# Editing a minibinder against an anaerobic ribonucleoside-triphosphate reductase-activating protein

Target, the activating protein from Bacillota (possibly one domain of it): MNNNLLKVAGIIETSVNDGPGIRTVLFFQGCSINCKYCHNESIWNTEQSKNYTIKNLFLFINKKCINKKLTLSGGEPLDQYSNLIEFIKLIYKHNYDICLYTGYELDKVPQDILKYLTYLKTGPFIEKLKDSTLPFIGSKNQNFYKVIKGGGKICMREI

Starting binder, 65 residues: NREEDRRDARIALARLERALRGNLNSVDMFWIGEDGPAKPGTPEYERIARRDIEKTREKLRERAR

Backbone model:
Amino acid sequence: MNNNLLKVAGIIETSVNDGPGIRTVLFFQGCSINCKYCHNESIWNTEQSKNYTIKNLFLFINKKCINKKLTLSGGEPLDQYSNLIEFIKLIYKHNYDICLYTGYELDKVPQDILKYLTYLKTGPFIEKLKDSTLPFIGSKNQNFYKVIKGGGKICMREI
Amino acid sequence: NREEDRRDARIALARLERALRGNLNSVDMFWIGEDGPAKPGTPEYERIARRDIEKTREKLRERAR
């Protein structure tokens, strides 16, 4: 769709805490999952969000990101899947390393997206399972994967 | 990857230093701080953005070594 819009709640131009390496982080607006488990519900539900066409979001990210390493986070990026996948295809075509954070479990993540990802974090944040000693995840129920592609197959390696 | 991370850290530091001297309120983006969202152009946004940039700067200095 030529007028496809993505709702963006915010950006961190440079993060050392949102995936491997130094990354730009996009926070998408809205979350059908997080209301029960998130302390910052206002971030996911506001007039502060901005709407971007897929192309305008790419141009904006490409201007801000220093190293083509991007983390897609926020509320729930997959709640905007139909437009998100087109954005992901565009940044993948431009050689971005893409890390996706989702509150869905791996078996609920659309399979078509995996070939475009370098990293994937799955699972909702659960406060009583919080463990700040674990790399890349906030609670013990979450999993962090490196996406391995070869021989026409996709393999998820937990790290 | 360590050489790449060091290079990235040096570039990122230069950008953060420029932002600290420049106008934080001119960006089209929202910073997500520990205290919740803040709108660009408010003193709250400037305080949160400056605090978060300074924290990130310290971590980047470590990575740039």

The starting binder met the site with two helices and the loop between them. Helix 1 lay along target Ile22, Ile66, Asn67 and Lys69. The loop reached a target strand running from Ala9 to Ile11, and helix 2 covered target Thr14, Val16, Asn17 and Ile22.

Every structure and binding effect described here was computed, not measured. Each step edited the baseline, the best design up to that point.

## Phe30→Met/Lys59→Glu

Phe30→Met/Lys59→Glu vs. the baseline: predicted to be equivalent, so not adopted. Binder Phe30 had rested against target Ala9, Gly10 and Lys50, with a backbone hydrogen bond to target Ile11. Methionine made no steady contact. Binder Glu59 still touched target Val16 but lost lysine's hydrogen bond to Asn17. The contacts did not explain why these losses were tolerated.

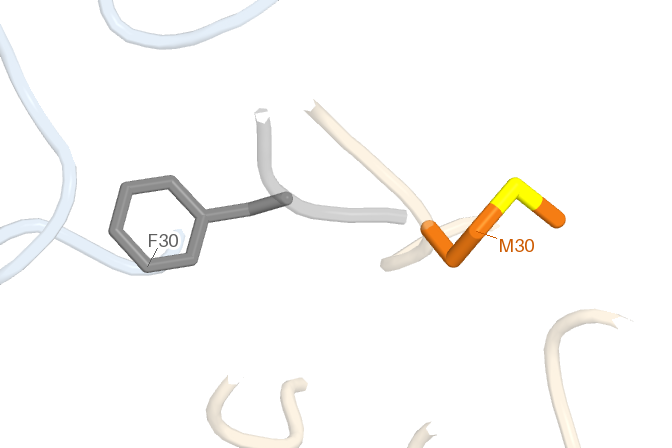
Phe30→Met, with the old binder overlaid on the new pose and no target residue near enough to draw; close-ups show old side chains gray, new ones orange and target residues blue. Only one of the repeated predictions is pictured each time, with dashes for its possible hydrogen bonds; a bond that most other predictions lack is treated as absent in the text.

## Ala12→Phe/Asp28→Ala

Carrying Ala12→Phe/Asp28→Ala, the binder was predicted to bind as before, and the baseline stayed. In helix 1, Ala12 had touched only target Thr14, whereas phenylalanine also reached Ile22, Ile66 and Asn67. Loop position 28 went from no steady contact to faint ones. The pose shifted and binder Arg15 lost its hydrogen bond to the target Lys64 backbone, so gains and losses may have cancelled.

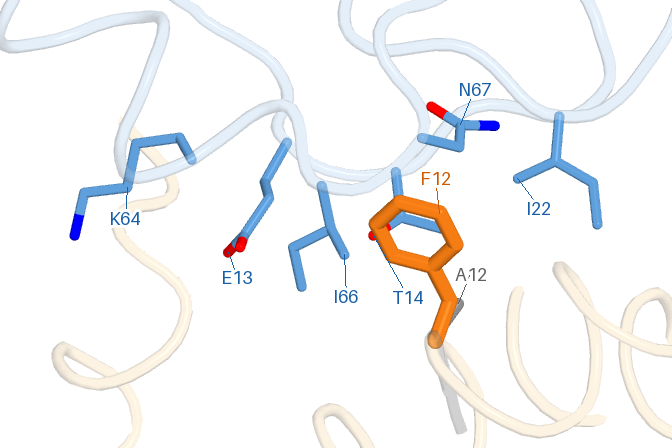
Ala12→Phe among target Thr14, Ile22, Ile66 and Asn67.

## Met29→Thr/Gly36→Gln

With Met29→Thr/Gly36→Gln included, the binder was expected to track the baseline closely, and neither edit was kept. Both positions lay at the loop's margins in this pose. Residue 29 only grazed target Ile11 before and after, and residue 36 had no steady partner. Binder Phe30 lost its backbone hydrogen bond without evident cost.

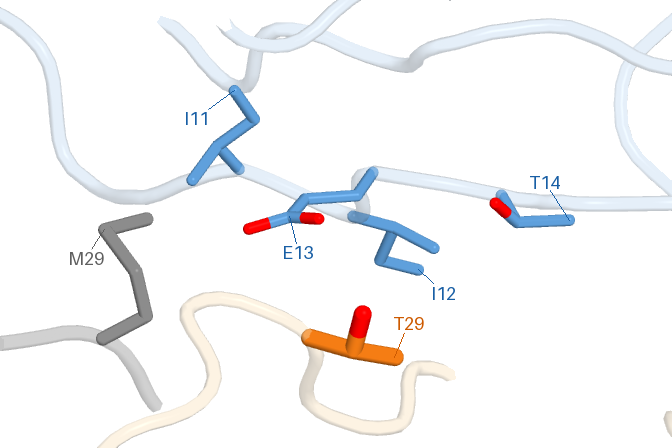
Met29→Thr near target Ile11 and Glu13, with the old binder overlaid on the new pose.

## Glu4→Asp/Val27→Thr

Glu4→Asp/Val27→Thr vs. the baseline: level in predicted binding, and not retained. Binder Glu4, early in helix 1, had formed a salt bridge with target Lys69. Aspartate, one carbon shorter, lost it, suggesting that this bridge contributed little. Neither valine nor threonine at loop position 27 engaged the target steadily.

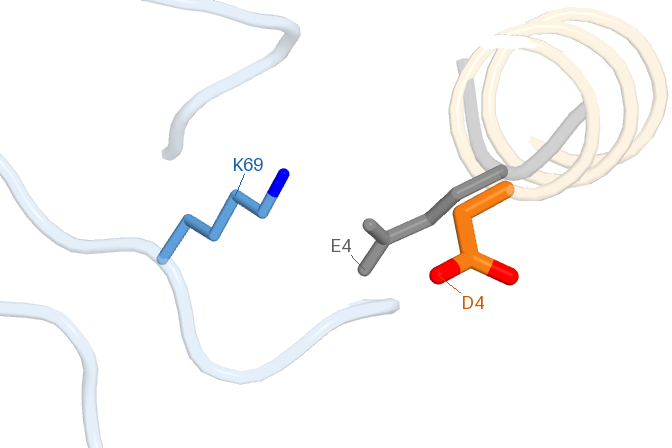
Glu4→Asp with target Lys69.

## Asp8→Ser/Ala12→Leu

Given Asp8→Ser/Ala12→Leu, the binder was predicted to bind far less readily, and the pair was discarded. No reliable pose emerged. Binder Asp8 had sat against target Ile22 and hydrogen-bonded to Asn67, which a short, neutral serine might struggle to reproduce. Since position 12 had accepted phenylalanine, losing the aspartate was the likelier cause, though leucine was not tested alone.

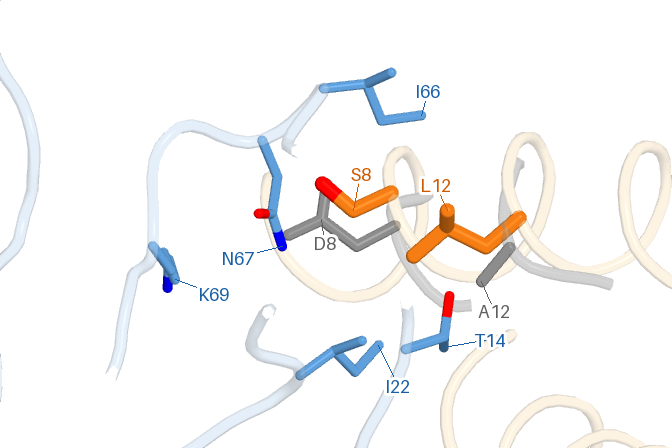
Asp8→Ser/Ala12→Leu with target Thr14, Ile22, Ile66, Asn67 and Lys69.

## Ile11→Trp/Arg15→Lys

With Ile11→Trp/Arg15→Lys in helix 1, the binder was expected to underperform the baseline, which remained in place. Tryptophan touched target Ile66, as isoleucine had. Binder Arg15 had also leaned on Ile66 while hydrogen-bonding to the target Lys64 backbone; lysine traded both for a salt bridge with target Glu13. The pose moved, perhaps because of the bulky ring, the loss of arginine's broad polar tip, or both.

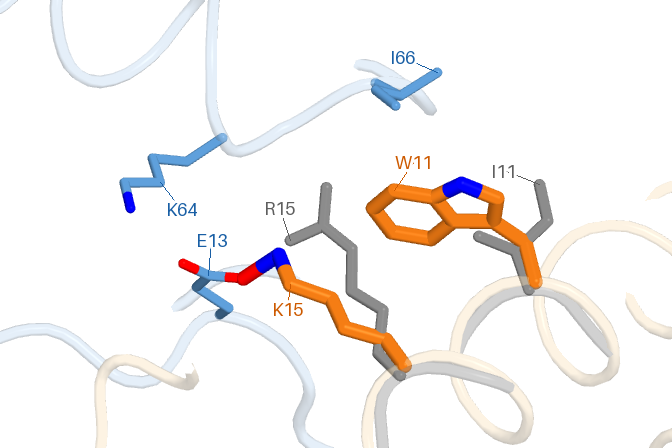
Ile11→Trp/Arg15→Lys near target Glu13, Lys64 and Ile66, with the old binder overlaid on the new pose.

## Ile32→Glu/Arg63→Glu

Ile32→Glu/Arg63→Glu vs. the baseline: far weaker by prediction, and rejected. The binder had no dependable placement. Its loop residue Ile32 had contacted target Phe27 and Ile43, while Arg63 in helix 2 had covered target Val16 and Ile22 and hydrogen-bonded to the Val16 backbone. Both edits put carboxylates at nonpolar patches, where shedding water is costly, so either could have been responsible.

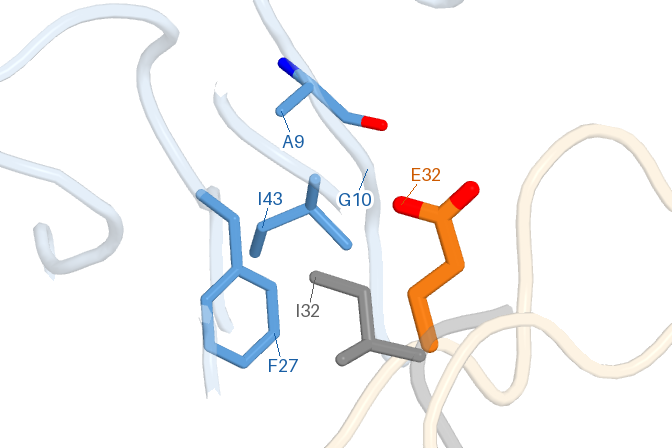
Ile32→Glu with target Ala9, Gly10, Phe27 and Ile43.

## Arg15→Tyr/Phe30→Leu

Bearing Arg15→Tyr/Phe30→Leu, the binder was predicted to bind less readily, so the baseline stood. Tyrosine gave up arginine's hold on target Lys64 and Ile66 and merely brushed Glu13 and Lys63. Leucine only skimmed the target strand that the Phe30 ring had covered. Both pairs replacing binder Arg15 had fared worse, while Met30 had been tolerated, which pointed tentatively to the arginine.

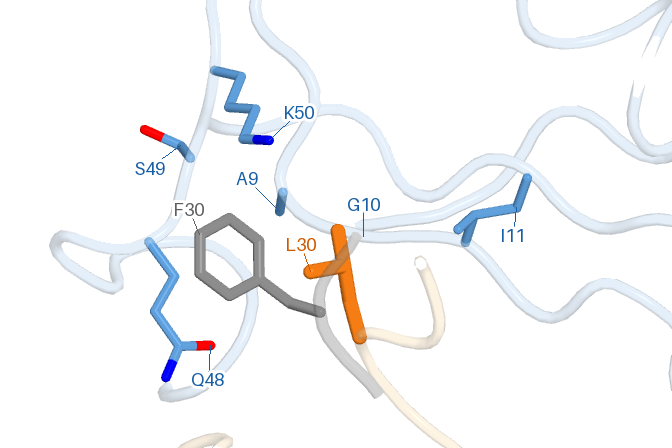
Phe30→Leu beside target Ala9, Gly10, Ile11 and Lys50.

## Glu4→Asp/Ile11→Val

As long as Glu4→Asp/Ile11→Val was included, the binder was expected to match the baseline, and it was not carried forward. Binder Asp4 again missed target Lys69. Valine at binder position 11 preserved the contact with target Ile66, so isoleucine's extra carbon appeared dispensable.

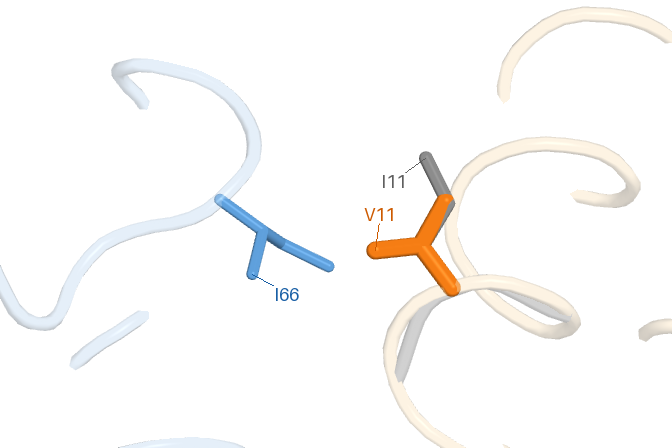
Ile11→Val next to target Ile66.

## Ile11→Arg/Ala14→Pro

Ile11→Arg/Ala14→Pro vs. the baseline: predicted to be stronger, making this the new baseline. Binder Arg11 kept the contact with target Ile66 and added a hydrogen bond to its backbone. Arginine suits such a spot, since its carbon chain can lie against a nonpolar side chain while its tip reaches a carbonyl.

Binder position 14 made no steady contact as alanine or proline, although proline could have altered helix 1. Elsewhere, binder Asp8 gained a salt bridge to target Lys69, binder Phe30 reached target Phe27, and the binder Ala38 backbone bonded to target Gln48. The credit belonged to the pair.

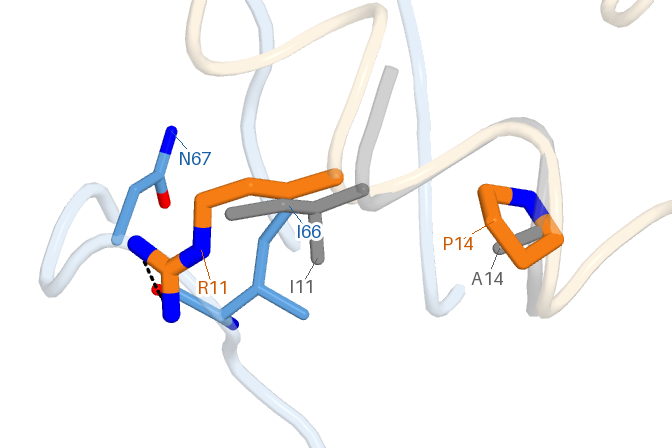
Ile11→Arg/Ala14→Pro with target Ile66 and Asn67.

## Met29→Leu/Lys39→Pro

Carrying Met29→Leu/Lys39→Pro, the binder was predicted to bind much less readily, and both loop edits were dropped. Methionine had lightly touched target Ile11 and Glu13; leucine settled against Glu13 alone. Proline lost lysine's faint contact with target Gln48. The pose shifted, and binder Ala38 and Pro40 also left Gln48, while binder Asp28 left target Phe60. Proline's restricted backbone may have reshaped the loop, but leucine could have contributed.

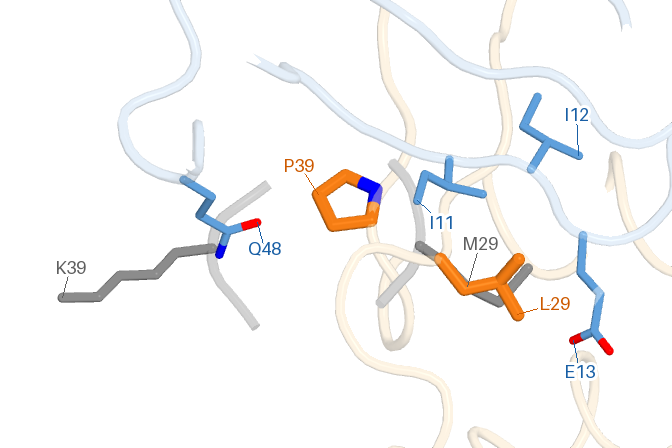
Met29→Leu/Lys39→Pro with target Ile11, Glu13 and Gln48.

## Ala38→Thr/Arg63→Ile

With Ala38→Thr/Arg63→Ile included, the binder was expected to stay level with the baseline, which was retained. Binder Thr38 lost the backbone bond to target Gln48. Binder Ile63 kept target Ile22 but gave up arginine's contact with Val16 and its hydrogen bond, by then to the Gly21 backbone. Binder Arg15 gained a salt bridge with target Glu13. Position 63 apparently could manage without a positive charge.

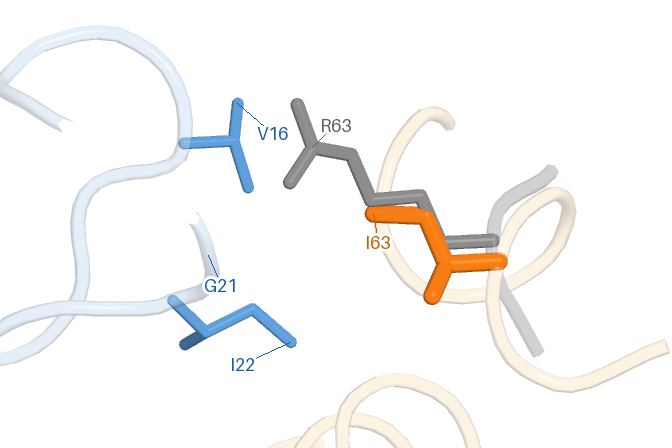
Arg63→Ile beside target Val16, Gly21 and Ile22.

## Val27→Pro/Ile32→Met

Val27→Pro/Ile32→Met vs. the baseline: stronger in the prediction, and adopted as the baseline. Where valine had made no steady contact, binder Pro27 hydrogen-bonded through its backbone to target Lys50. Binder Met32 lost isoleucine's contact with target Ile43 and found no replacement.

The neighbours changed too. Binder Asp28 formed a backbone-to-backbone hydrogen bond with target Ile11, binder Met29 settled against that residue, and binder Thr56 met target Thr14, while the loop released target Gln48. Proline may have held the loop in a shape suited to the strand, although its effect was not separated from methionine's.

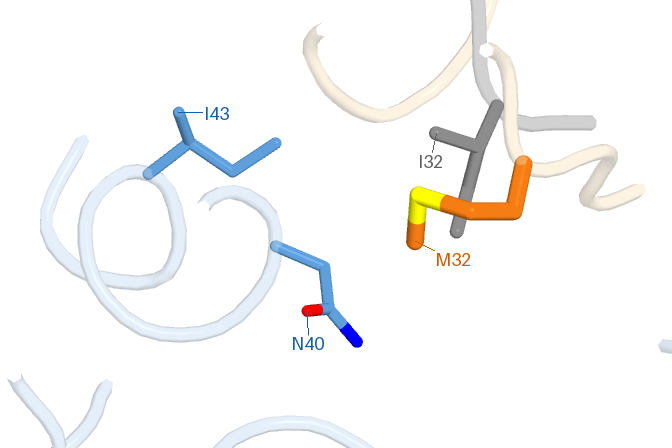
Ile32→Met with target Asn40 and Ile43.

## Pro27→Glu/Met29→Ile

Given Pro27→Glu/Met29→Ile, the binder was predicted to bind less readily, and the pair was set aside. Despite its complementary charge, binder Glu27 only grazed target Lys50, losing proline's backbone bond. Binder Ile29 kept target Glu13 but lost Ile11, and helix 2 came away from target Thr14. Loop shape may have mattered more here than charge.

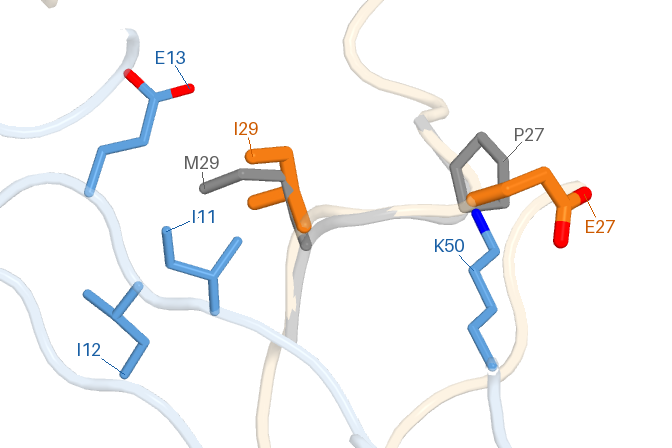
Pro27→Glu/Met29→Ile with target Ile11, Glu13 and Lys50.

## Asp28→Val/Thr56→Asn

With Asp28→Val/Thr56→Asn present, the binder was expected to fall far short of the baseline, so neither was kept. Binder Val28 lost aspartate's contact with target Phe60 and its backbone bond to target Ile11; binder Phe30 lost its bond to that residue too. In helix 2, Asn56 exchanged threonine's packing against target Thr14 for a hydrogen bond to its backbone. Disrupted strand pairing was the likelier cause. Alanine had been tolerated at position 28, but before that residue joined the pairing.

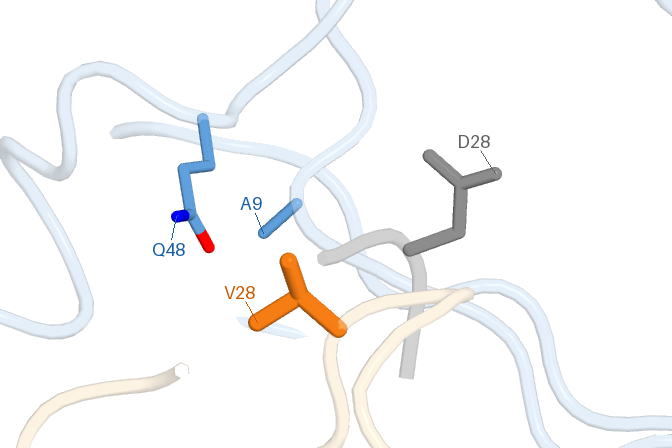
Asp28→Val with target Ala9 and Gln48, the old binder overlaid on the new pose.

## Arg11→Thr/Met29→Phe

Arg11→Thr/Met29→Phe vs. the baseline: predicted to be weaker, and not adopted. Binder Thr11 still touched target Ile66 but lost the hydrogen bond to its backbone. Binder Phe29 left target Ile11 and scarcely reached Glu13, and binder Phe30 lost target Trp44. Each edit removed an interaction gained in an earlier improvement, so both may have counted.

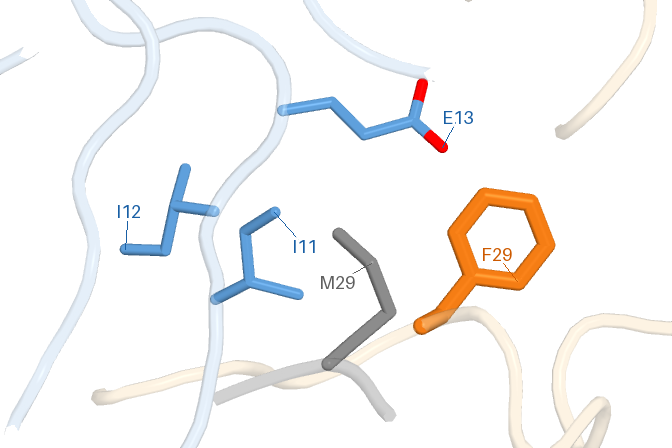
Met29→Phe near target Ile11, Ile12 and Glu13.

## Ala9→Ser/Met29→Ile

Bearing Ala9→Ser/Met29→Ile, the binder was predicted to bind less readily, leaving the baseline unchanged. Position 9 in helix 1 only brushed target Ile22 with either residue. Binder Ile29 again lost target Ile11, and helix 2 again left target Thr14. The same losses with a different companion edit suggested that methionine's flexible, unbranched chain fitted this loop arrangement better.

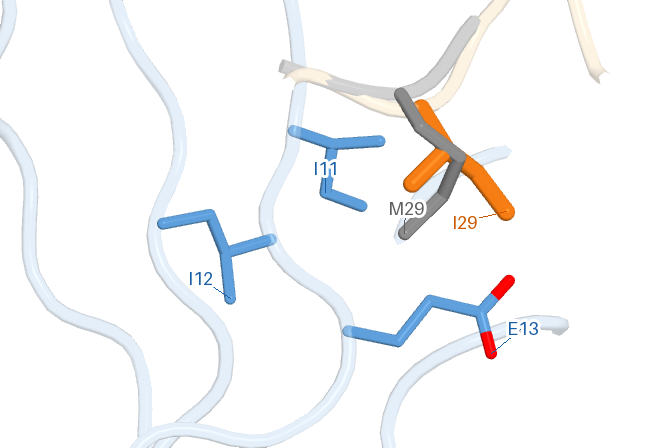
Met29→Ile near target Ile11, Ile12 and Glu13.

## The resulting design and what the target wants

The best design carried Ile11→Arg/Ala14→Pro/Val27→Pro/Ile32→Met. It was predicted to bind far better than the starting binder, with a confidently modelled interface.

Final sequence: NREEDRRDARRALPRLERALRGNLNSPDMFWMGEDGPAKPGTPEYERIARRDIEKTREKLRERAR

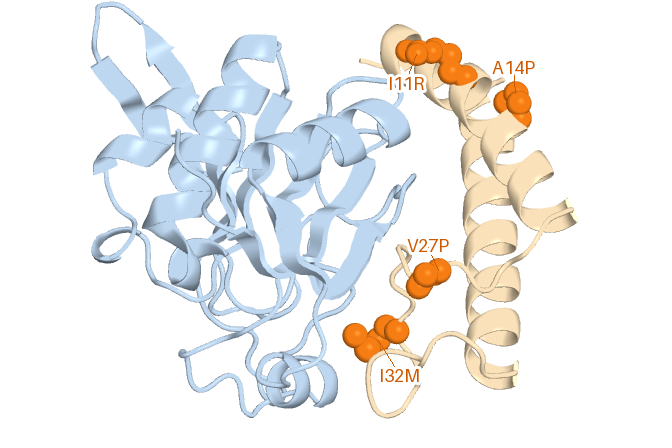
The final complex, with the target pale blue, the binder pale orange and side chains that differ from the start as orange spheres.

In helix 1, the predictions favored an acidic Asp8 facing target Asn67 and Lys69, and long arginines at 11 and 15 lying against target Ile66. Binder Arg11 also bonded to the Ile66 backbone, while Arg15 ended up paired with target Glu13.

In the loop, they favored backbone pairing with target Ile11 through binder Asp28 and Phe30, alongside a rigid Pro27 near target Lys50 and a flexible Met29. The Phe30 ring covered target Ala9, Gly10, Phe27 and Trp44, although methionine had been tolerated there in the starting design. In helix 2, binder Thr56, Lys59, Leu60 and Arg63 supplied carbon-rich surfaces for target Thr14, Val16 and Ile22. The salt bridge from binder Glu4 and the loop's contacts with target Gln48 appeared dispensable.

With the caution that every edit came in a pair, the predictions argued against replacing binder Asp8 or Arg15, placing glutamates at 32 and 63 together, or putting proline at 39. Once the loop had settled against the target strand, they also disfavored valine at 28 and branched or aromatic side chains at 29.